Substitutions in an antibody Fv against ribosome-associated protein YbcJ

The target was ribosome-associated protein YbcJ: MATFSLSKHPHVELCDLLKLEGWSESGAQAKIAIADGLVKVDGAVETRKRCKIVAGQTVSFEGQSVKVTA

The starting antibody Fv, numbered sequentially along each chain, was: VH: QVQLVQSGGGVVQPRRSLRLSCAASGFPFDELDMHWVRQAPGKGLEWVAVITYDGSNKYYADSVKGRFTVSRDNSKNTLYLQMNSLRAEDTSVYYCARTLPRTGKRKKGTIAFGTWGQGTLVTVSS VL: QPVLTQPPSASGSPGQRVTISCSGSSSIMRSNYINWYQQLPGTAPKLLIYSDNSRMSGVPDRFSGSKSGTSASLAISGLQSEDEAVYYCAARDNNLDDSAVFGGGTKLTVL

In silico complex, binder last:
Amino acid sequence: MATFSLSKHPHVELCDLLKLEGWSESGAQAKIAIADGLVKVDGAVETRKRCKIVAGQTVSFEGQSVKVTA
Amino acid sequence: QVQLVQSGGGVVQPRRSLRLSCAASGFPFDELDMHWVRQAPGKGLEWVAVITYDGSNKYYADSVKGRFTVSRDNSKNTLYLQMNSLRAEDTSVYYCARTLPRTGKRKKGTIAFGTWGQGTLVTVSS
Amino acid sequence: QPVLTQPPSASGSPGQRVTISCSGSSSIMRSNYINWYQQLPGTAPKLLIYSDNSRMSGVPDRFSGSKSGTSASLAISGLQSEDEAVYYCAARDNNLDDSAVFGGGTKLTVL
Repeated sequence: MATFSLSKHPHVELCDLLKLEGWSESGAQAKIAIADGLVKVDGAVETRKRCKIVAGQTVSFEGQSVKVTA
Repeated sequence: QVQLVQSGGGVVQPRRSLRLSCAASGFPFDELDMHWVRQAPGKGLEWVAVITYDGSNKYYADSVKGRFTVSRDNSKNTLYLQMNSLRAEDTSVYYCARTLPRTGKRKKGTIAFGTWGQGTLVTVSS
Repeated sequence: QPVLTQPPSASGSPGQRVTISCSGSSSIMRSNYINWYQQLPGTAPKLLIYSDNSRMSGVPDRFSGSKSGTSASLAISGLQSEDEAVYYCAARDNNLDDSAVFGGGTKLTVL
């Protein structure tokens, strides 16, 4: 499973994670994908566009997944 | 919640005009292409028109080209279909529809309609 | 000739598995994703499957999509009475940028 490091930050917003992983072309498109129910966090659909994602969580979208790490 | 709410349908005589409206909410309207799809009574779905997110490009099915005009007002989050020179065969339920975001990595964006309006009946009858 | 061809009808009994086919030219089927819509009587179409095999949120796992060669399939397992609907496949139209084309629809009857 691929990983996403928070580096020294306490969290990343879900819409920013999609953009940084290259799963979305822009922040606006990422927010639309989240609002449409296309994104899961820890196996559950997440529709909050700026949901804070912390270490230990798994984000998945269109058959792609990342584990978020410190 | 993502929503498309339609208005403007009705019964009209042939060769007359109608304008349909589709009001969007719950998403950045100016980021997505918008489409019209129609369905004649008892028949299948027929794609009608598309307008790009910024309004710069418009494309039409051959059956309506030259008679219908799609437009959008991004300041009002509203999509329009101006239907001129109406014919009996234009009788249909008209749906506005929004594509899924263009977020796939492997291929060009799919044209998949993830959100539909409730439909507006247009009846063209003498 | 329709660009996308579906059988006009299909049927199955509750609990059974039914498959609805969608075929087209090699150019359409190899160049485009296939999407699947369900239309319950008197309602707007609802997107079930996009990009050949990706299920929309809220769509049960018993709905699945696949594509092989010039044919795509929607499979419905564990058939239920509420699955009685018309099902459409759809794709981007190769002949007009940003346009779509629909199959003729398959009316599914649950016996």

Every structure and binding effect described here was predicted by computation, not measured.

The first mutant had tyrosine in place of heavy-chain Arg102 and threonine in place of light-chain Ser57. In a word, its predicted binding was worse. Arg102, in CDR-H3, had lain against target Glu25 and hydrogen-bonded through its backbone to target Gln29, while Ser57, in CDR-L2, had touched target Gly37. The mutant could not be placed reliably on the target. Removing a positive charge beside a glutamate may have hurt, but the two substitutions could not be judged separately.

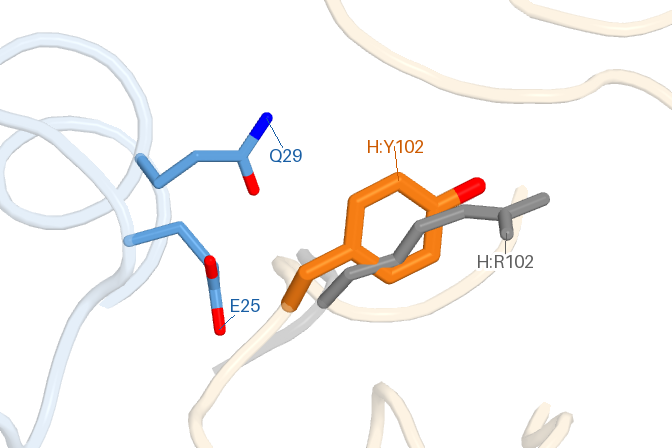
Tyrosine in place of heavy-chain Arg102 near target Glu25 and Gln29, with the old side chain gray, the new one orange and target residues blue. Here and below, any dashes link polar atoms that lie close in one sampled model; the discussion ignores those that don't recur across predictions.

When serine was introduced in place of heavy-chain Glu31, the predicted complex was far weaker. This CDR-H1 glutamate had rested on target Ala28 and made a backbone hydrogen bond to target Gln29, both in a helix. With serine, no dependable binding pose emerged. Serine has the same backbone groups, so the loss probably lay in the side chain's length or charge.

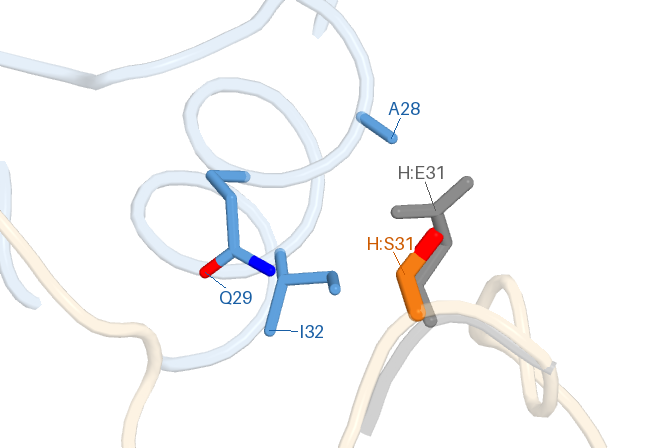
Serine in place of heavy-chain Glu31, with target Ala28, Gln29 and Ile32.

Isoleucine in place of heavy-chain Leu32, also in CDR-H1, disfavored binding in the model. The leucine had packed against target Ile32, and the mutant's position on the target was uncertain. The two side chains are equally large and similarly hydrophobic, but isoleucine branches closer to the backbone, which suggested that shape mattered here.

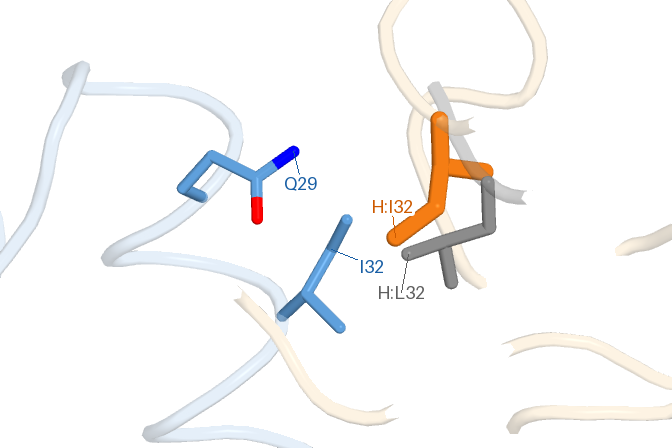
Isoleucine in place of heavy-chain Leu32, with target Gln29 and Ile32.

For threonine in place of heavy-chain Glu31, the model expected binding to fall steeply. As with serine, no trustworthy pose replaced the glutamate's contacts with target Ala28 and Gln29. A short, neutral hydroxyl side chain seemed a poor replacement with or without an extra methyl group.

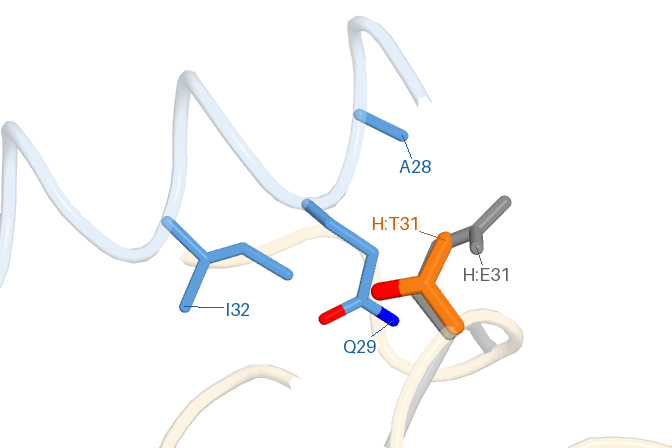
Threonine in place of heavy-chain Glu31, with target Ala28, Gln29 and Ile32.

Summed up in a word, the predicted effect of isoleucine in place of light-chain Met56 was neutral. The CDR-L2 methionine had packed against target Leu38, which the shorter isoleucine only grazed. Close packing from this position apparently contributed little, and the starting design remained the parent, the design on which further substitutions were made.

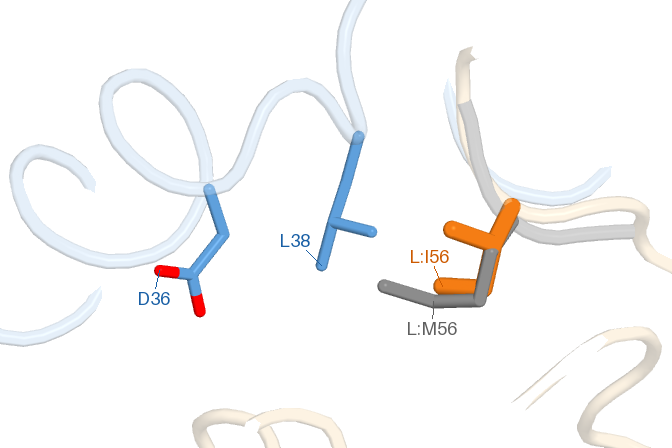
Isoleucine in place of light-chain Met56, with target Asp36 and Leu38.

When lysine in place of heavy-chain Arg98 was combined with histidine in place of heavy-chain Gly104, both in CDR-H3, the modelled complex was weaker. Lysine kept arginine's salt bridge to target Asp36, and histidine lay against target Gly22 and Glu25, where glycine had made no lasting contact. The pose also shifted, bringing heavy-chain Val2 onto target Ala35 and the backbone of heavy-chain Gly26 into a hydrogen bond with target Lys49. These added contacts did not explain the decline, and neither substitution could be singled out.

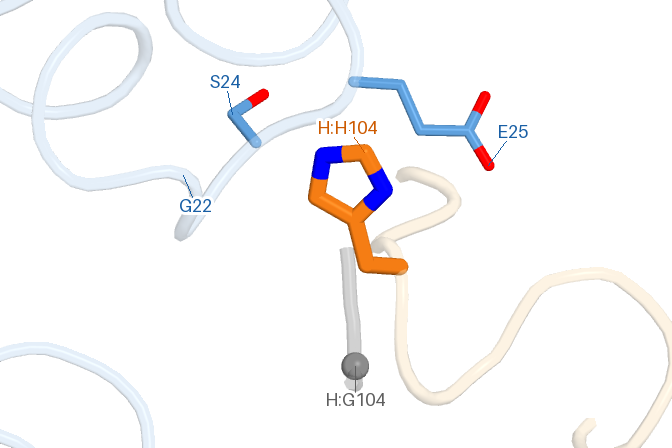
Histidine in place of heavy-chain Gly104, with target Gly22, Ser24 and Glu25 and the old binder laid onto the new pose.

Leucine in place of heavy-chain Gly114, in CDR-H3, favored predicted binding. The glycine had no consistent contact with the target, whereas leucine packed against target Asp36, the partner of heavy-chain Arg98. The added bulk may have filled space and sheltered that salt bridge from water. Although light-chain Ser57 lost touch with target Gly37, this mutant became the parent.

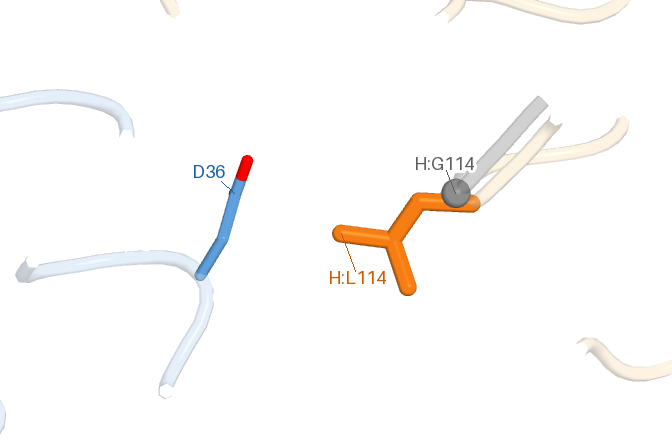
Leucine in place of heavy-chain Gly114, with target Asp36.

For leucine in place of heavy-chain Gly104, the model expected binding to hold. In the new parent, Gly104 formed a backbone-to-backbone hydrogen bond with target Trp23. Leucine gave that up and leaned on target Glu25 instead, apparently an even trade, and it was not kept.

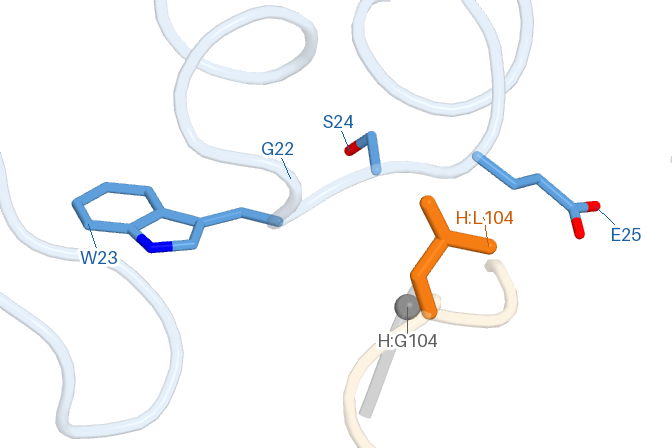
Leucine in place of heavy-chain Gly104, with target Gly22, Trp23, Ser24 and Glu25.

The forecast for isoleucine in place of heavy-chain Arg98 was, in brief, much worse. Arginine had formed the salt bridge to target Asp36, and without it the model found no convincing pose. Isoleucine offers a carboxylate neither a countercharge nor a hydrogen bond, so this charge pair was probably an anchor of the interface.

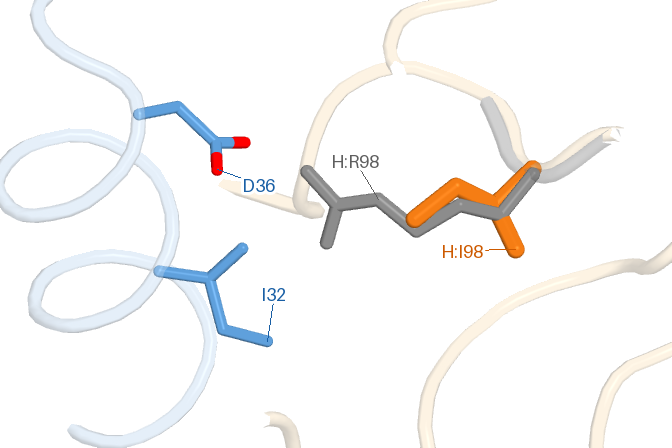
Isoleucine in place of heavy-chain Arg98, with target Ile32 and Asp36 and the mutant laid onto the parent's pose.

When lysine was introduced in place of heavy-chain Arg102, the predicted complex was about as tight as before. In this parent, the arginine both packed against target Glu25 and formed a salt bridge with it. Lysine retained only the backbone hydrogen bond to target Gln29. The direct bridge thus seemed dispensable, perhaps because a positive charge remained near the glutamate. The parent kept its arginine.

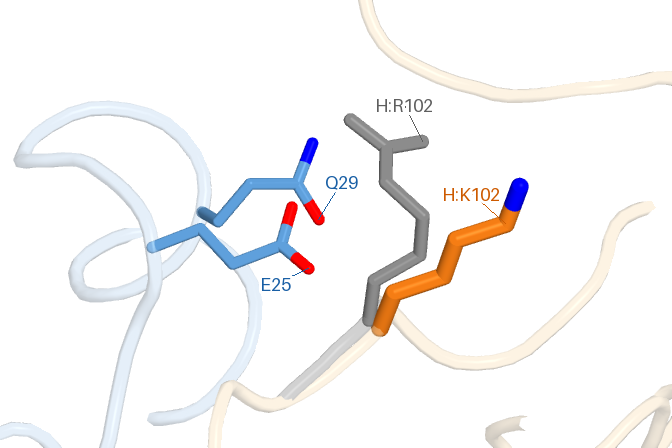
Lysine in place of heavy-chain Arg102, with target Glu25 and Gln29.

Leucine in place of heavy-chain Arg102, together with lysine in place of light-chain Tyr50, strongly disfavored modelled binding. The arginine had engaged target Glu25 and Gln29, and the framework tyrosine had lain across target Leu38 and Glu62. The mutant had no reliable pose. Either the lost charge beside Glu25 or the exchange of an aromatic ring for a charge beside hydrophobic Leu38 could have been responsible.

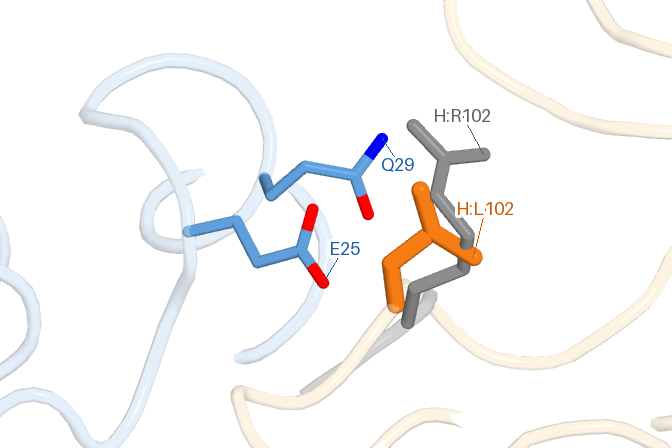
Leucine in place of heavy-chain Arg102, with target Glu25 and Gln29.

For isoleucine in place of heavy-chain Pro28 along with asparagine in place of heavy-chain Arg102, the model expected binding to fall. In CDR-H1, isoleucine preserved proline's contact with target Ile32 and also reached target Ala28. Asparagine kept the backbone bond to target Gln29 but let go of target Glu25. Lysine had done likewise at no predicted cost, so the decline may have come from the missing positive charge or from losing proline's rigidity.

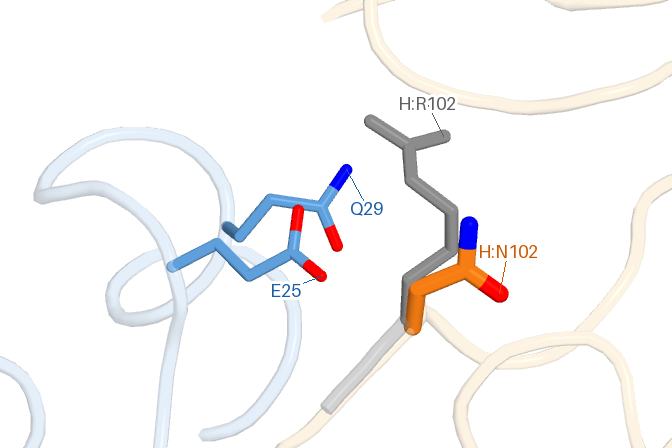
Asparagine in place of heavy-chain Arg102, with target Glu25 and Gln29.

One word for the predicted effect of proline in place of heavy-chain Thr103 would be better. The threonine had packed against target Phe61, while proline merely brushed target Trp23 and Glu25. Around it, CDR-H3 rearranged: heavy-chain Arg102 settled against target Gln29, and heavy-chain Lys107 hydrogen-bonded to the backbone of target Glu62. Heavy-chain Lys105 left target Gln64, and light-chain Tyr50 left target Glu62. Proline restricts the backbone, so it probably helped by shaping the loop. This mutant became the parent.

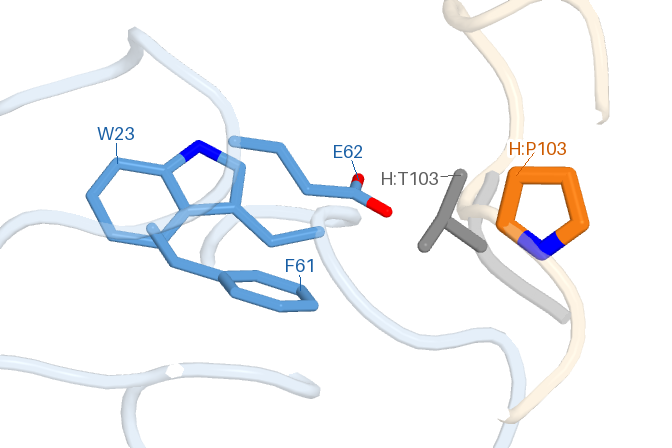
Proline in place of heavy-chain Thr103, with target Trp23, Phe61 and Glu62.

When proline was introduced in place of heavy-chain Lys105, the computed complex was essentially no different in strength. Both residues only skimmed target Gly22. With so little contact, neither the lysine's charge nor further stiffening of CDR-H3 seemed to matter, and the substitution was left behind.

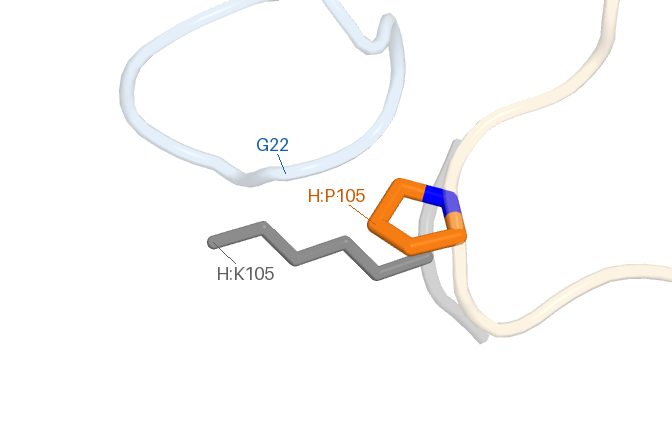
Proline in place of heavy-chain Lys105, with target Gly22.

Leucine in place of heavy-chain Gly104, now next to Pro103, disfavored predicted binding. Leucine again gave up the backbone bond to target Trp23, this time resting on target Ser24. Light-chain Ser57 gained a contact with target Val45, but heavy-chain Arg102 stopped packing against target Gln29 and heavy-chain Lys107 lost its bond to target Glu62. The same substitution had been neutral beside threonine, so the stiffer loop may have depended more on glycine's freedom to turn.

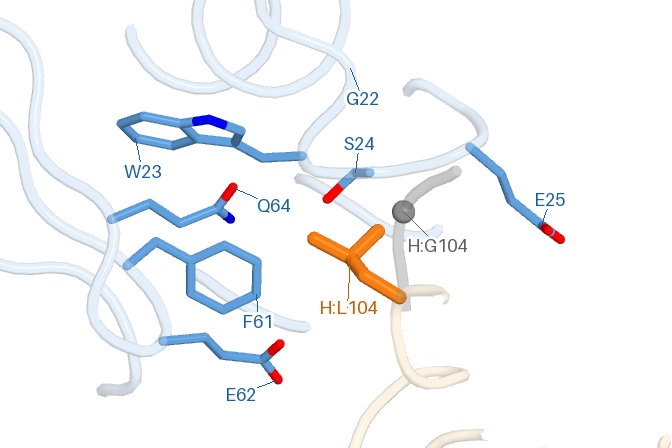
Leucine in place of heavy-chain Gly104, with target Gly22, Trp23, Ser24, Glu25, Phe61, Glu62 and Gln64.

For asparagine in place of heavy-chain Pro103, the model expected binding to drop. Asparagine packed against target Phe61 and Glu62, a closer engagement than proline's light touch on target Trp23 and Glu25. Heavy-chain Lys105 moved onto target Gly22 and Trp23, and light-chain Tyr50 regained target Glu62. However, the heavy-chain Arg102 and Lys107 contacts that had arrived with proline disappeared, supporting the idea that loop shape counted for more than direct packing at this position.

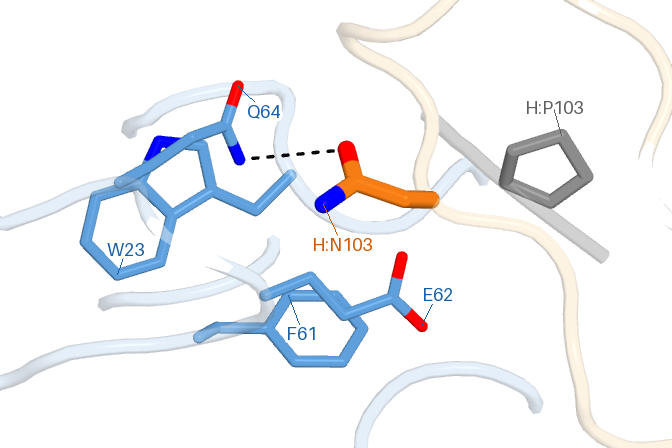
Asparagine in place of heavy-chain Pro103, with target Trp23, Phe61, Glu62 and Gln64.

Put in a word, the prediction for methionine in place of heavy-chain Lys107 with asparagine in place of light-chain Ser54 was better. Lysine had lain along target Glu62 and Gln64 and bonded to the Glu62 backbone. Methionine lost that bond but kept the packing and extended it to target Trp23 and Phe61, aromatic residues that suit a flexible, nonpolar side chain. In CDR-L2, asparagine reached target Glu62, where serine had made no regular contact. Heavy-chain Arg106 also gained a salt bridge to target Glu21, plus packing and a backbone-to-backbone bond with target Gly22. The credit could not be divided between the substitutions, and both passed into the new parent.

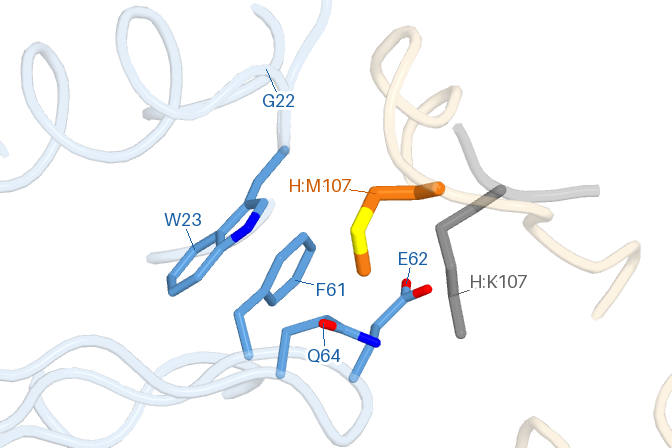
Methionine in place of heavy-chain Lys107, with target Gly22, Trp23, Phe61, Glu62 and Gln64.

When lysine was introduced in place of heavy-chain Arg106, the modelled complex was about equally tight. Lysine preserved the salt bridge to target Glu21 and the contacts with target Gly22, trading a hydrogen bond to the Glu21 backbone for packing against target Trp23. Either long, positive side chain appeared to serve, and the parent was retained.

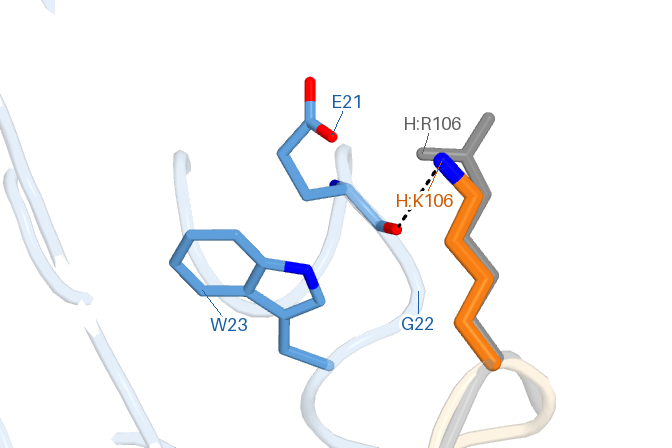
Lysine in place of heavy-chain Arg106, with target Glu21, Gly22 and Trp23.

The best design overall therefore carried heavy-chain Pro103, Met107 and Leu114 and light-chain Asn54. It was predicted to bind far better than the starting design, with a confidently modelled interface.

Its sequence was: VH: QVQLVQSGGGVVQPRRSLRLSCAASGFPFDELDMHWVRQAPGKGLEWVAVITYDGSNKYYADSVKGRFTVSRDNSKNTLYLQMNSLRAEDTSVYYCARTLPRPGKRMKGTIAFLTWGQGTLVTVSS VL: QPVLTQPPSASGSPGQRVTISCSGSSSIMRSNYINWYQQLPGTAPKLLIYSDNNRMSGVPDRFSGSKSGTSASLAISGLQSEDEAVYYCAARDNNLDDSAVFGGGTKLTVL

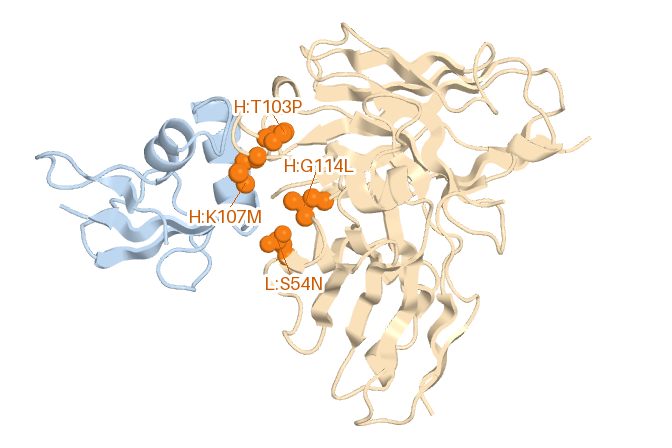
The whole final complex, with the target pale blue, the binder pale orange and the side chains that differ from the start as orange spheres.

Taken together, the predictions favored a binder that held the helical surface from target Ala28 to Asp36. That meant heavy-chain Glu31 by target Ala28 and Gln29, heavy-chain Leu32 on target Ile32, and heavy-chain Arg98 paired with target Asp36, with heavy-chain Leu114 alongside. Heavy-chain Pro28 and Pro101 added nonpolar packing on target Ile32, while heavy-chain Leu100 and Pro101 and light-chain Tyr50 and Met56 covered target Leu38, though most of these were never varied alone.

Along CDR-H3, the predictions favored arginine or lysine at heavy-chain positions 102 and 106, near target Glu25 and Glu21, and proline followed by glycine at 103 and 104, with the backbone bonded to target Trp23. They also favored, as a pair, heavy-chain Met107 against target Trp23 and Phe61 and light-chain Asn54 against target Glu62. Heavy-chain position 105 and light-chain position 56 each tolerated the alternative tried. The predictions argued against short hydroxyl side chains at heavy-chain position 31, isoleucine at 32 or 98, and leucine at 104 once Pro103 was present. Neutral residues at heavy-chain position 102 also looked unfavorable, although each was tried only alongside another substitution.